# Shaping a nanobody against an Acetobacter single-stranded DNA-binding protein

The target was the single-stranded DNA-binding protein of Acetobacter, or possibly one domain of it. Proteins of this family coat exposed DNA strands during replication and repair.

Target sequence: MPSVHVLTGHIGKNPEVHTFESGKQKASFSVAVNAGYMKDGEWQDETDWHDVVTFSPELIEKLTANPVKGRLVQVTGPLKPRKYTKQGESSPRTSWETIAFSRASVVFLGGKNTENDGGDNAG

Starting nanobody: QVQLQESGGGLVQAGGSLRLSCAASGTIDNIFWMGWYRQAPGKEREFVAAINAIGNPFYADSVKGRFTISRDNAKNTVYLQMNSLKPEDTAVYYCAVSAGAGDSPDPRRYWGQGTQVTVSS

The predicted pose of the binder on its target:
């Protein structure tokens, strides 16, 4: 059973698209999730940032057809580790990414923008 | 820049009601939450209520059951319905918004100038 990670939050910046030599594409973006909470009768303001990647041509088209910075979204997909080595360091680091497999894996929610992508806003 | 315009404060007898409004305008990319804080003379500013972008409200214990927060995302406006007011509710009420502005992904907190609420015995 693969993992399922569900995020609801705002897209931070328009997606970055990378094109491989094969012509296949990858899009990357981040989602700001409001993680604020009550502690001892005081509100604690907190934001959790989550990385999202997709290799789906249909989703990349959806994400790049119009500016999406700041849009409220729900993202569904497995959470996967990715190893990398930062320039100037000898030890690998791990980042965690939510993999959005299909056009339906990112649903634009409410607000001022009209949804034409066939996303399901049950919510 | 984000500008906040508050309204609805005033003088009311204990047991009465007031409704505060706060409209956010300016260069706004996203609004993570909107809410209200208050500050009585000689006291620290304290949290009253907040409502996030999908409409979930949060309240300080001192106002639960008496105050109701709501928002209108089309107007970028938050409301605070204050019922069963007590003299202890007397304070300057500040609208607060957490929003991304310009090209920054990190939210910043913006504050209104405040509106006086006075509850007489």
């Amino acid at each position: 059973m693969p993992s399922v990670h569900v995020l609801t939050g705002h897209i931070g910046k328009n997606p970055e698209v990378h094109t491989f030599e094969s012509g296949k594409q990858k899009a990357s973006f981040s989602v700001a999730v409001n993680a604020g909470y009550m502690k001892d009768g005081e509100w604690q303001d907190e934001t959790d940032w989550h990385d999202v990647v997709t290799f789906s041509p249909e989703l990349i088209e959806k994400l790049t057809a119009n500016p999406v910075k700041g849009r409220l979204v729900q993202v569904t997909g497995p959470l996967k580790p990715r190893k990398y080595t930062k320039q100037g360091e000898s030890s690998p680091r791990t980042s965690w990414e939510t993999i959005a497999f299909s056009r339906a894996s990112v649903v634009f929610l409410g607000g001022k923008n009209t949804e034409n992508d066939g996303g399901d806003n049950a919510g | 820049q984000v500008q906040l315009q508050e309204s609805g404060g005033g003088l009311v007898q204990a047991g009465g009601s007031l409704r505060l409004s706060c409209a956010a305008s300016g260069t706004i990319d996203n609004i993570f939450w909107m809410g209200w804080y208050r500050q009585a003379p000689g006291k620290e500013r304290e949290f009253v209520a907040a409502i996030n972008a999908i409409g979930n409200p949060f309240y300080a214990d001192s106002v639960k059951g008496r105050f109701t927060i709501s928002r209108d995302n089309a107007k970028n406006t938050v409301y605070l319905q204050m019922n069963s007011l007590k003299p202890e509710d007397t304070a300057v009420y500040y609208c607060a918004v957490s929003a991304g502005a310009g090209d920054s992904p990190d939210p910043r907190r913006y504050w209104g100038q405040g509106t006086q609420v006075t509850v007489s015995s």

The site lay across several strands, including target H10, N34, W43 and W49, and neighbouring loops bearing K13, D45 and K69. Nanobody numbering here is sequential along the chain, with no antibody scheme applied.

All structures and binding changes were computed, and none was measured. Each mutant was built on and compared with the best design so far, called the working design. At first this was the starting nanobody, which the modelling could not place reliably on the target.

## 1. F58D, Y59M, D106Q and R109K

These mutations replaced two aromatics in CDR2 and two charged residues in CDR3, none with known contacts. We'd expect this mutant to bind more weakly than the working design. Its placement was also uncertain, leaving no contacts to explain the drop.

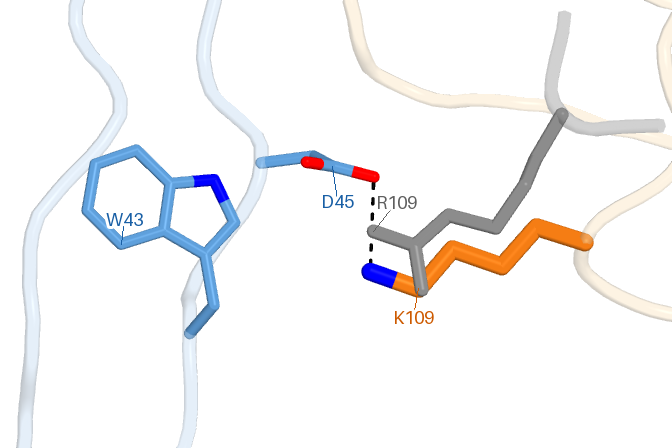
R109K is shown with target W43 and D45, with the old side chain gray, the new one orange and the target's residues blue. Dashes in these pictures mark polar contacts in a single prediction; only those that persist from model to model count as bonds in the text.

## 2. S98R, D103S, P107N and R109Y

All four positions lay in CDR3, still without identifiable partners, and the set removed an acid and a proline while relocating an arginine. It yielded a binder predicted to grip less firmly. No dependable pose emerged to suggest why.

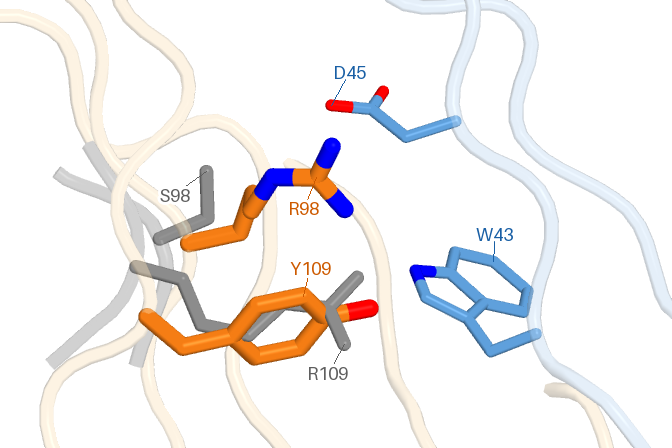
R109Y and S98R are shown with target W43 and D45.

## 3. D29Y, S98I, G102K and D106V

This mutant put a tyrosine in CDR1, and two branched hydrophobes and a lysine in CDR3, again at positions with no established contacts. Predicted affinity fell. The binding mode remained unresolved, so no single mutation could be blamed.

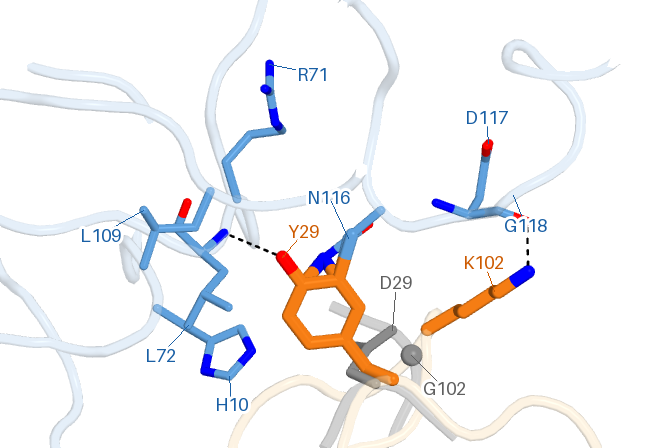
D29Y and G102K are shown with target H10, R71, L72, L109 and N116 to G118, the old binder laid onto the new pose.

## 4. D29N, F32L, P105R and D106S

Here CDR1 lost an acid and an aromatic ring, while CDR3 gained an arginine and lost an acid. What the old residues touched was unknown. Expected binding was on par with the working design's, and the extra positive charge did not settle the nanobody into a pose.

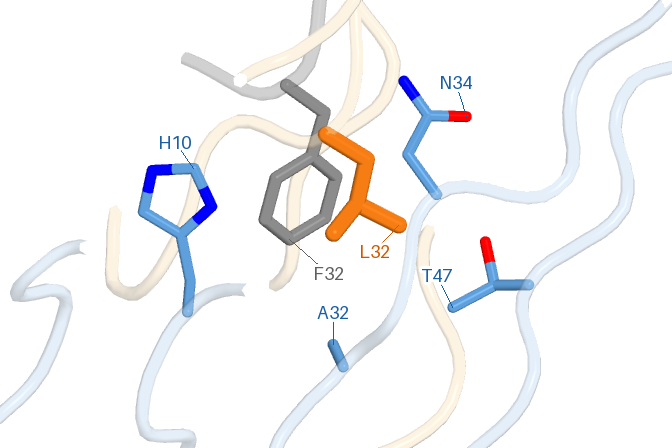
F32L is shown with target H10, A32, N34 and T47.

## 5. S98K

Binder S98 in CDR3, which had no assignable partner, became a lysine. The modelled grip was about as firm as before. The placement stayed uncertain, and the starting nanobody remained the working design.

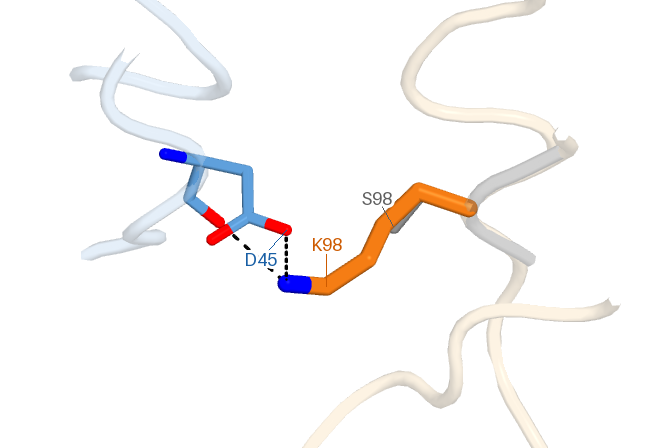
S98K is shown with target D45, the old binder laid onto the new pose.

## 6. W33T, P57T, G100F and D106G

These mutations shrank W33 in CDR1, removed a CDR2 proline, and gave CDR3 a new ring and a new glycine. None of the old residues had a reliable contact. Predicted affinity rose, and this became the working design.

A defined pose now appeared. Binder F100 packed against target H10 and G70, and T33 hydrogen-bonded to target N34. Binder G106 only grazed target W49, and T57 made no lasting contact. Glycine leaves the target's backbone exposed, so a ring lying beside G70 and a histidine was a plausible anchor, although the four mutations could not be separated.

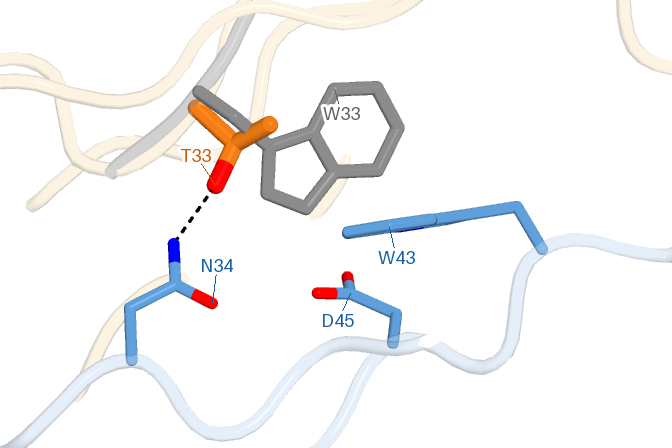
W33T is shown with target N34, W43 and D45.

## 7. N52D

Binder N52 in CDR2 had only brushed target N34. With aspartate there, we'd expect binding on par with the working design's, so the mutation was not kept. D52 hydrogen-bonded to N34 and binder A53 packed on target L72, but binder T33 lost its own bond to N34. One polar partner had probably just replaced another.

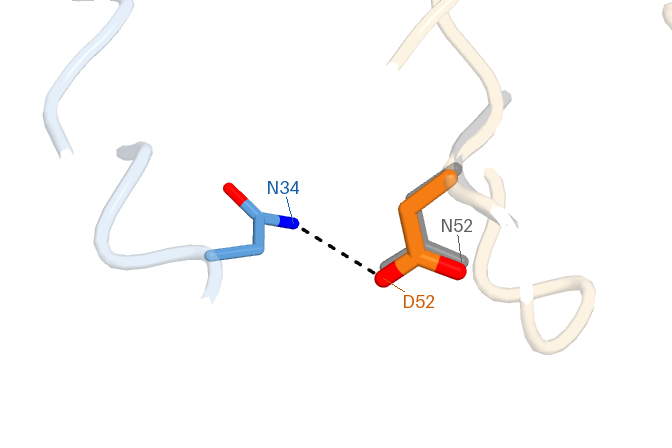
N52D is shown with target N34.

## 8. N30G

Binder N30 in CDR1 had packed on target H10 and G70 and hydrogen-bonded to the G70 backbone. Replacing it with glycine yielded a binder predicted to grip far more firmly, and this became the working design.

G30 scarcely reached G70, but the backbone of binder F32 gained a hydrogen bond to target N34, and binder A53 packed on target L72. The asparagine may have propped the loops away from the surface, or glycine may have allowed a better backbone conformation. A residue can make respectable contacts and still hinder its neighbours.

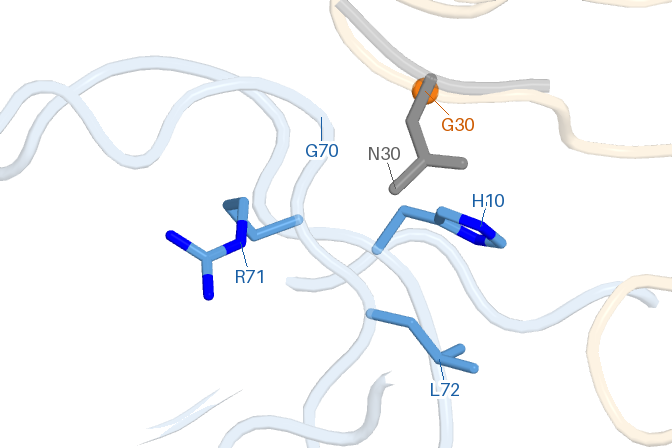
N30G is shown with target H10, G70, R71 and L72.

## 9. N52D, S98K, S104D and R108K

Binder S98 had hydrogen-bonded to target D45. N52 and S104 had lightly touched target N34 and K69 respectively, and R108 had no persistent partner. With all four mutations introduced, predicted affinity rose, and the set was carried forward.

Binder K98 packed against D45 and formed a salt bridge with it. D52 packed on and hydrogen-bonded to N34, D104 made a backbone hydrogen bond with K69, and K108 remained unengaged. Binder F32 and T33 lost their hydrogen bonds to N34. Better charge pairing was a likely contributor, but no mutation could claim the gain. S98K and N52D had each been neutral alone, though in earlier backgrounds.

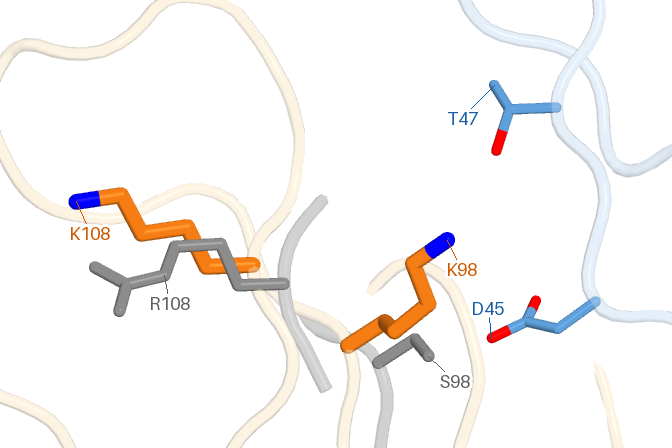
S98K and R108K are shown with target D45 and T47.

## 10. T33W

Binder T33 now made only glancing contact with target N34, and this mutation restored the original tryptophan. We'd expect the mutant to bind more strongly, and it became the working design.

W33 packed on target W43 and D45 and hydrogen-bonded to D45. An indole offers both a broad aromatic face and an NH donor, which probably suited this pairing of ring and acid. W33T may therefore have been a passenger, or even a cost, in mutant 6.

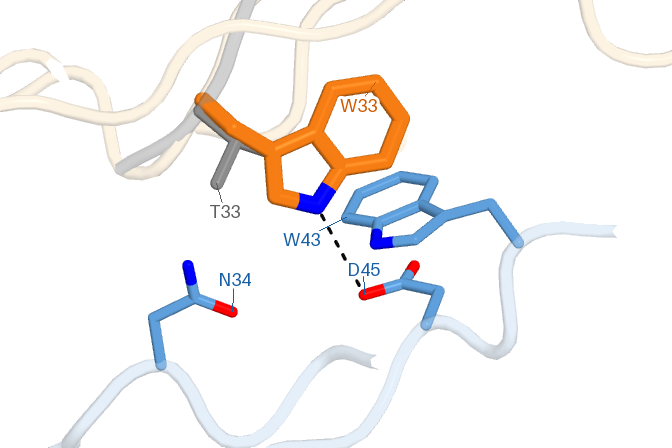
T33W is shown with target N34, W43 and D45.

## 11. I31V

Binder I31 in CDR1 had just skimmed target H10. Valine yielded a binder predicted to grip about as firmly, and it was not adopted. V31 skimmed H10 in the same way, suggesting that the missing carbon had contributed little.

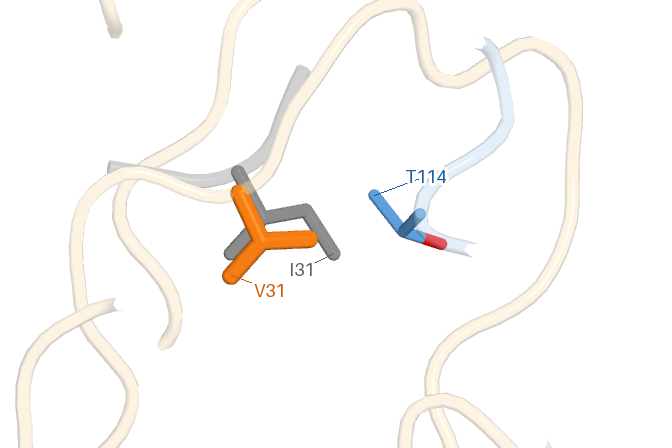
I31V is shown with target T114.

## 12. A50I

Binder A50 in CDR2 had packed on target W43. With isoleucine introduced, predicted affinity held steady, and alanine stayed. I50 also packed on W43, and binder F58 gained contact with target M38. There was apparently room for more bulk, but little reward for it.

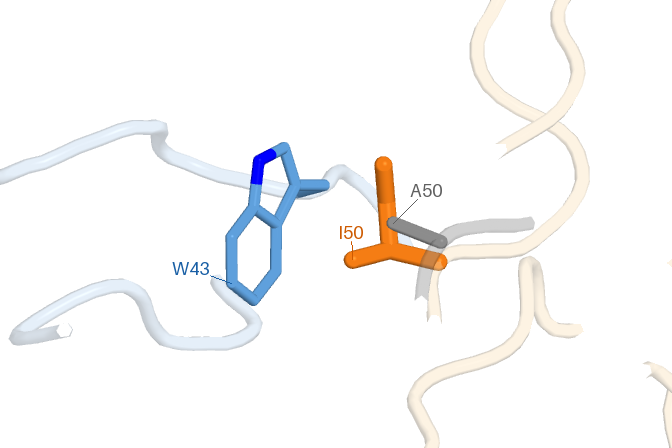
A50I is shown with target W43.

## 13. F100M, G102A, D104S and G106P

In CDR3, F100 had packed on target H10, G12 and G70. G102 and D104 had made backbone hydrogen bonds with target K69, and G106 had grazed target W49. We'd expect this mutant to bind more weakly, and it was dropped.

Binder M100 lay against G12 and K69, leaving H10 and G70. A102 kept its backbone bond to K69 and A101 gained one, but S104 barely reached that residue and P106 had no stable contact. Binder F32 also lost its packing on target V33, N34 and T47. Losing the ring may have unseated neighbouring CDR1, though restricting two glycine positions could also have reshaped CDR3.

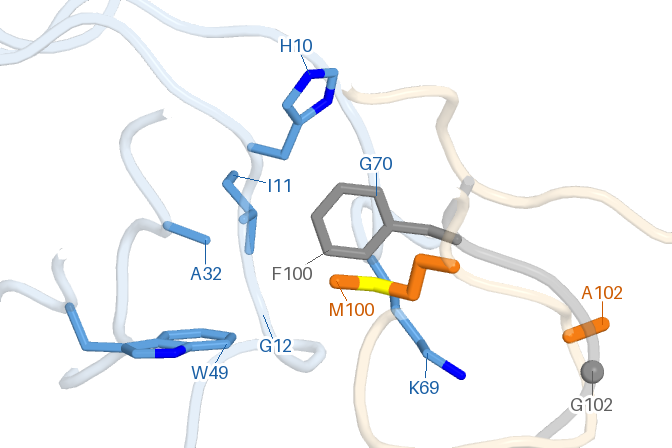
F100M and G102A are shown with target H10, I11, G12, A32, W49, K69 and G70.

## 14. A50L, A53M, K98E and P105H

Binder A50, A53 and P105 had packed on target W43, L72 and K13 respectively, while K98 had formed a salt bridge with target D45. The four mutations yielded a binder predicted to grip far less firmly, and they were discarded.

Binder E98 put a negative charge close to D45. Binder W33 lost its packing and hydrogen bond there, and D52 lost its bond to target N34. L50 and H105 kept their predecessors' partners, while M53 only brushed target H10 and L72. New contacts from binder F47 to target E42 and from binder F58 to target M38 did not compensate. Repulsion at D45 was the likeliest cause, although K98E was not tested alone.

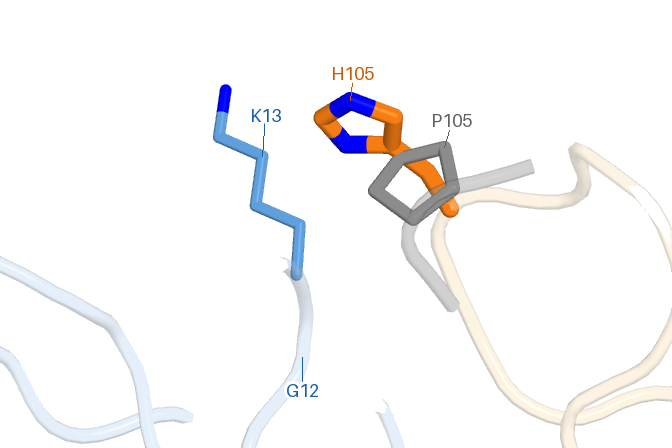
P105H is shown with target G12 and K13.

## 15. F32M

Binder F32 in CDR1 had spread across target H10, A32, V33, N34 and T47. With methionine introduced, predicted affinity held steady, and phenylalanine was retained. M32 covered the same patch apart from V33, suggesting that hydrophobic bulk mattered more here than aromaticity.

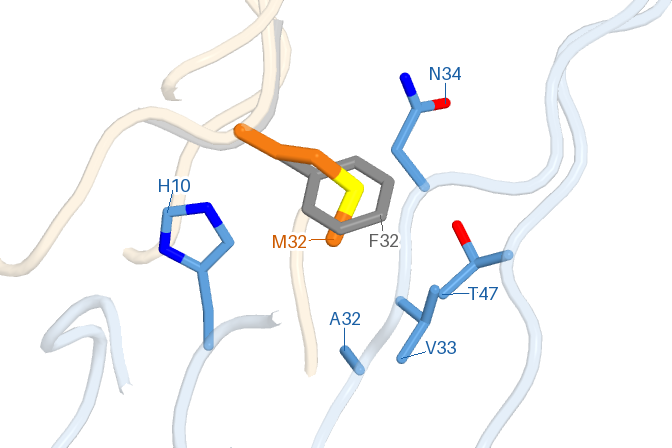
F32M is shown with target H10, A32, V33, N34 and T47.

## 16. P105Q

Binder P105 in CDR3 had packed on target K13. For the glutamine mutant, we'd expect binding on par with the working design's, so proline stayed. Q105 left K13 and only lightly touched target G12 and W49. Neither the K13 contact nor the proline's rigidity seemed essential.

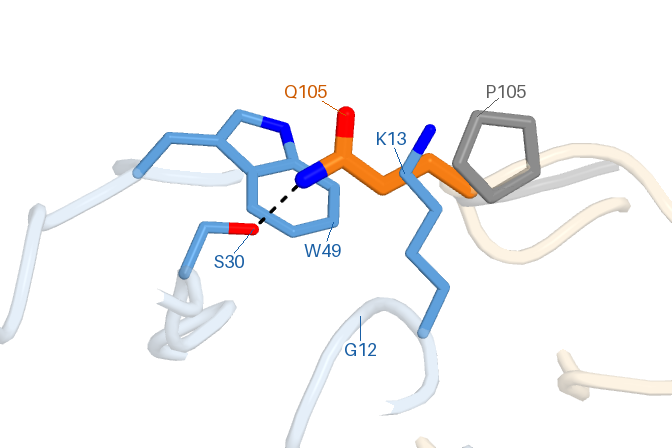
P105Q is shown with target G12, K13, S30 and W49.

## 17. D52G, F100L, D103N and R109K

Binder D52 had hydrogen-bonded to target N34, and F100 had packed on target H10, G12 and G70. D103 had brushed target K69, and R109 had formed a salt bridge with target D45. This set yielded a binder predicted to grip less firmly, and it was not kept.

Binder K109 preserved the salt bridge and F58 gained packing on target M38, but G52 and N103 had no lasting contacts. L100 shifted to G12 and K69, and binder F32 again lost target V33, N34 and T47. The echo of mutant 13 suggested that the F100 ring helped seat both loops, although losing the D52 hydrogen bond may also have mattered.

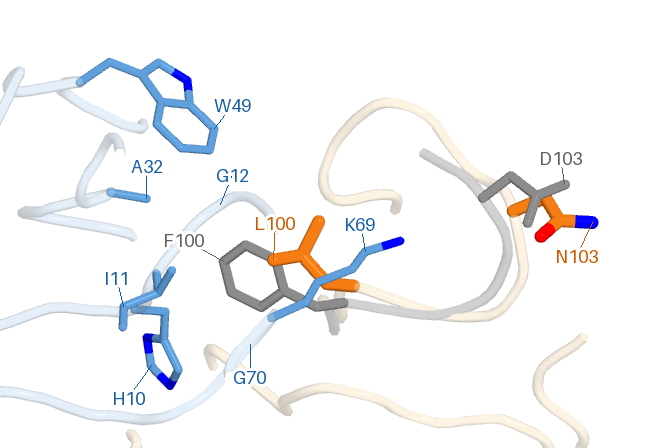
F100L and D103N are shown with target H10, I11, G12, A32, W49, K69 and G70.

## The final design

The best design overall was mutant 10, which had a confidently modelled interface and was predicted to bind far better than the start. It carried N30G, N52D, P57T, S98K, G100F, S104D, D106G and R108K, with W33 restored.

Final sequence: QVQLQESGGGLVQAGGSLRLSCAASGTIDGIFWMGWYRQAPGKEREFVAAIDAIGNTFYADSVKGRFTISRDNAKNTVYLQMNSLKPEDTAVYYCAVKAFAGDDPGPKRYWGQGTQVTVSS

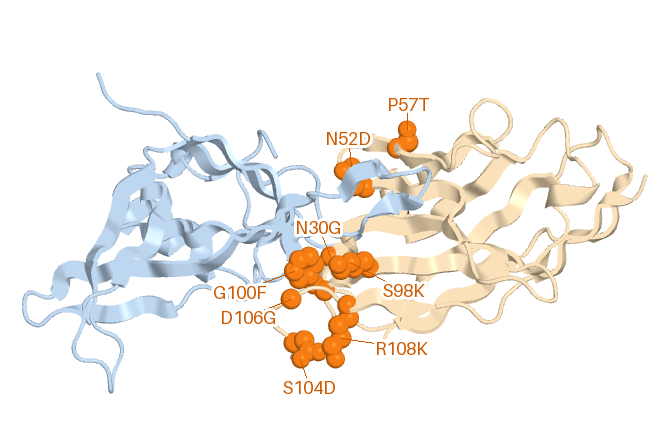
The whole final complex is shown with the target pale blue, the binder pale orange and side chains that differ from the start as orange spheres.

## What this target wants from a binder

The clearest preferences in the predictions, each isolated by a single mutation, were glycine over asparagine at binder position 30 and tryptophan over threonine at 33, against target W43 and D45. They also favored a bulky hydrophobe at 32, where methionine matched phenylalanine. On evidence from combined mutations, they favored an aromatic ring at 100, over target H10, G12 and G70, and lysine at 98, which joined binder R109 in pairing with target D45.

Around this core, the favored design had binder D52 hydrogen-bonding to target N34, and D29 forming a salt bridge with target K69, which also took backbone hydrogen bonds with binder G102 and D104. Binder F47, A50 and F58 packed around target W43, A53 and I54 on target L72, and P107 on target W49. Most of these were never tested singly in the bound pose, while positions 31, 50 and 105 tolerated the substitutions tried alone.

The predictions argued against restoring the asparagine at 30 or shrinking 33 and, more tentatively, against an acid at 98 facing target D45 or an aliphatic side chain in place of the ring at 100.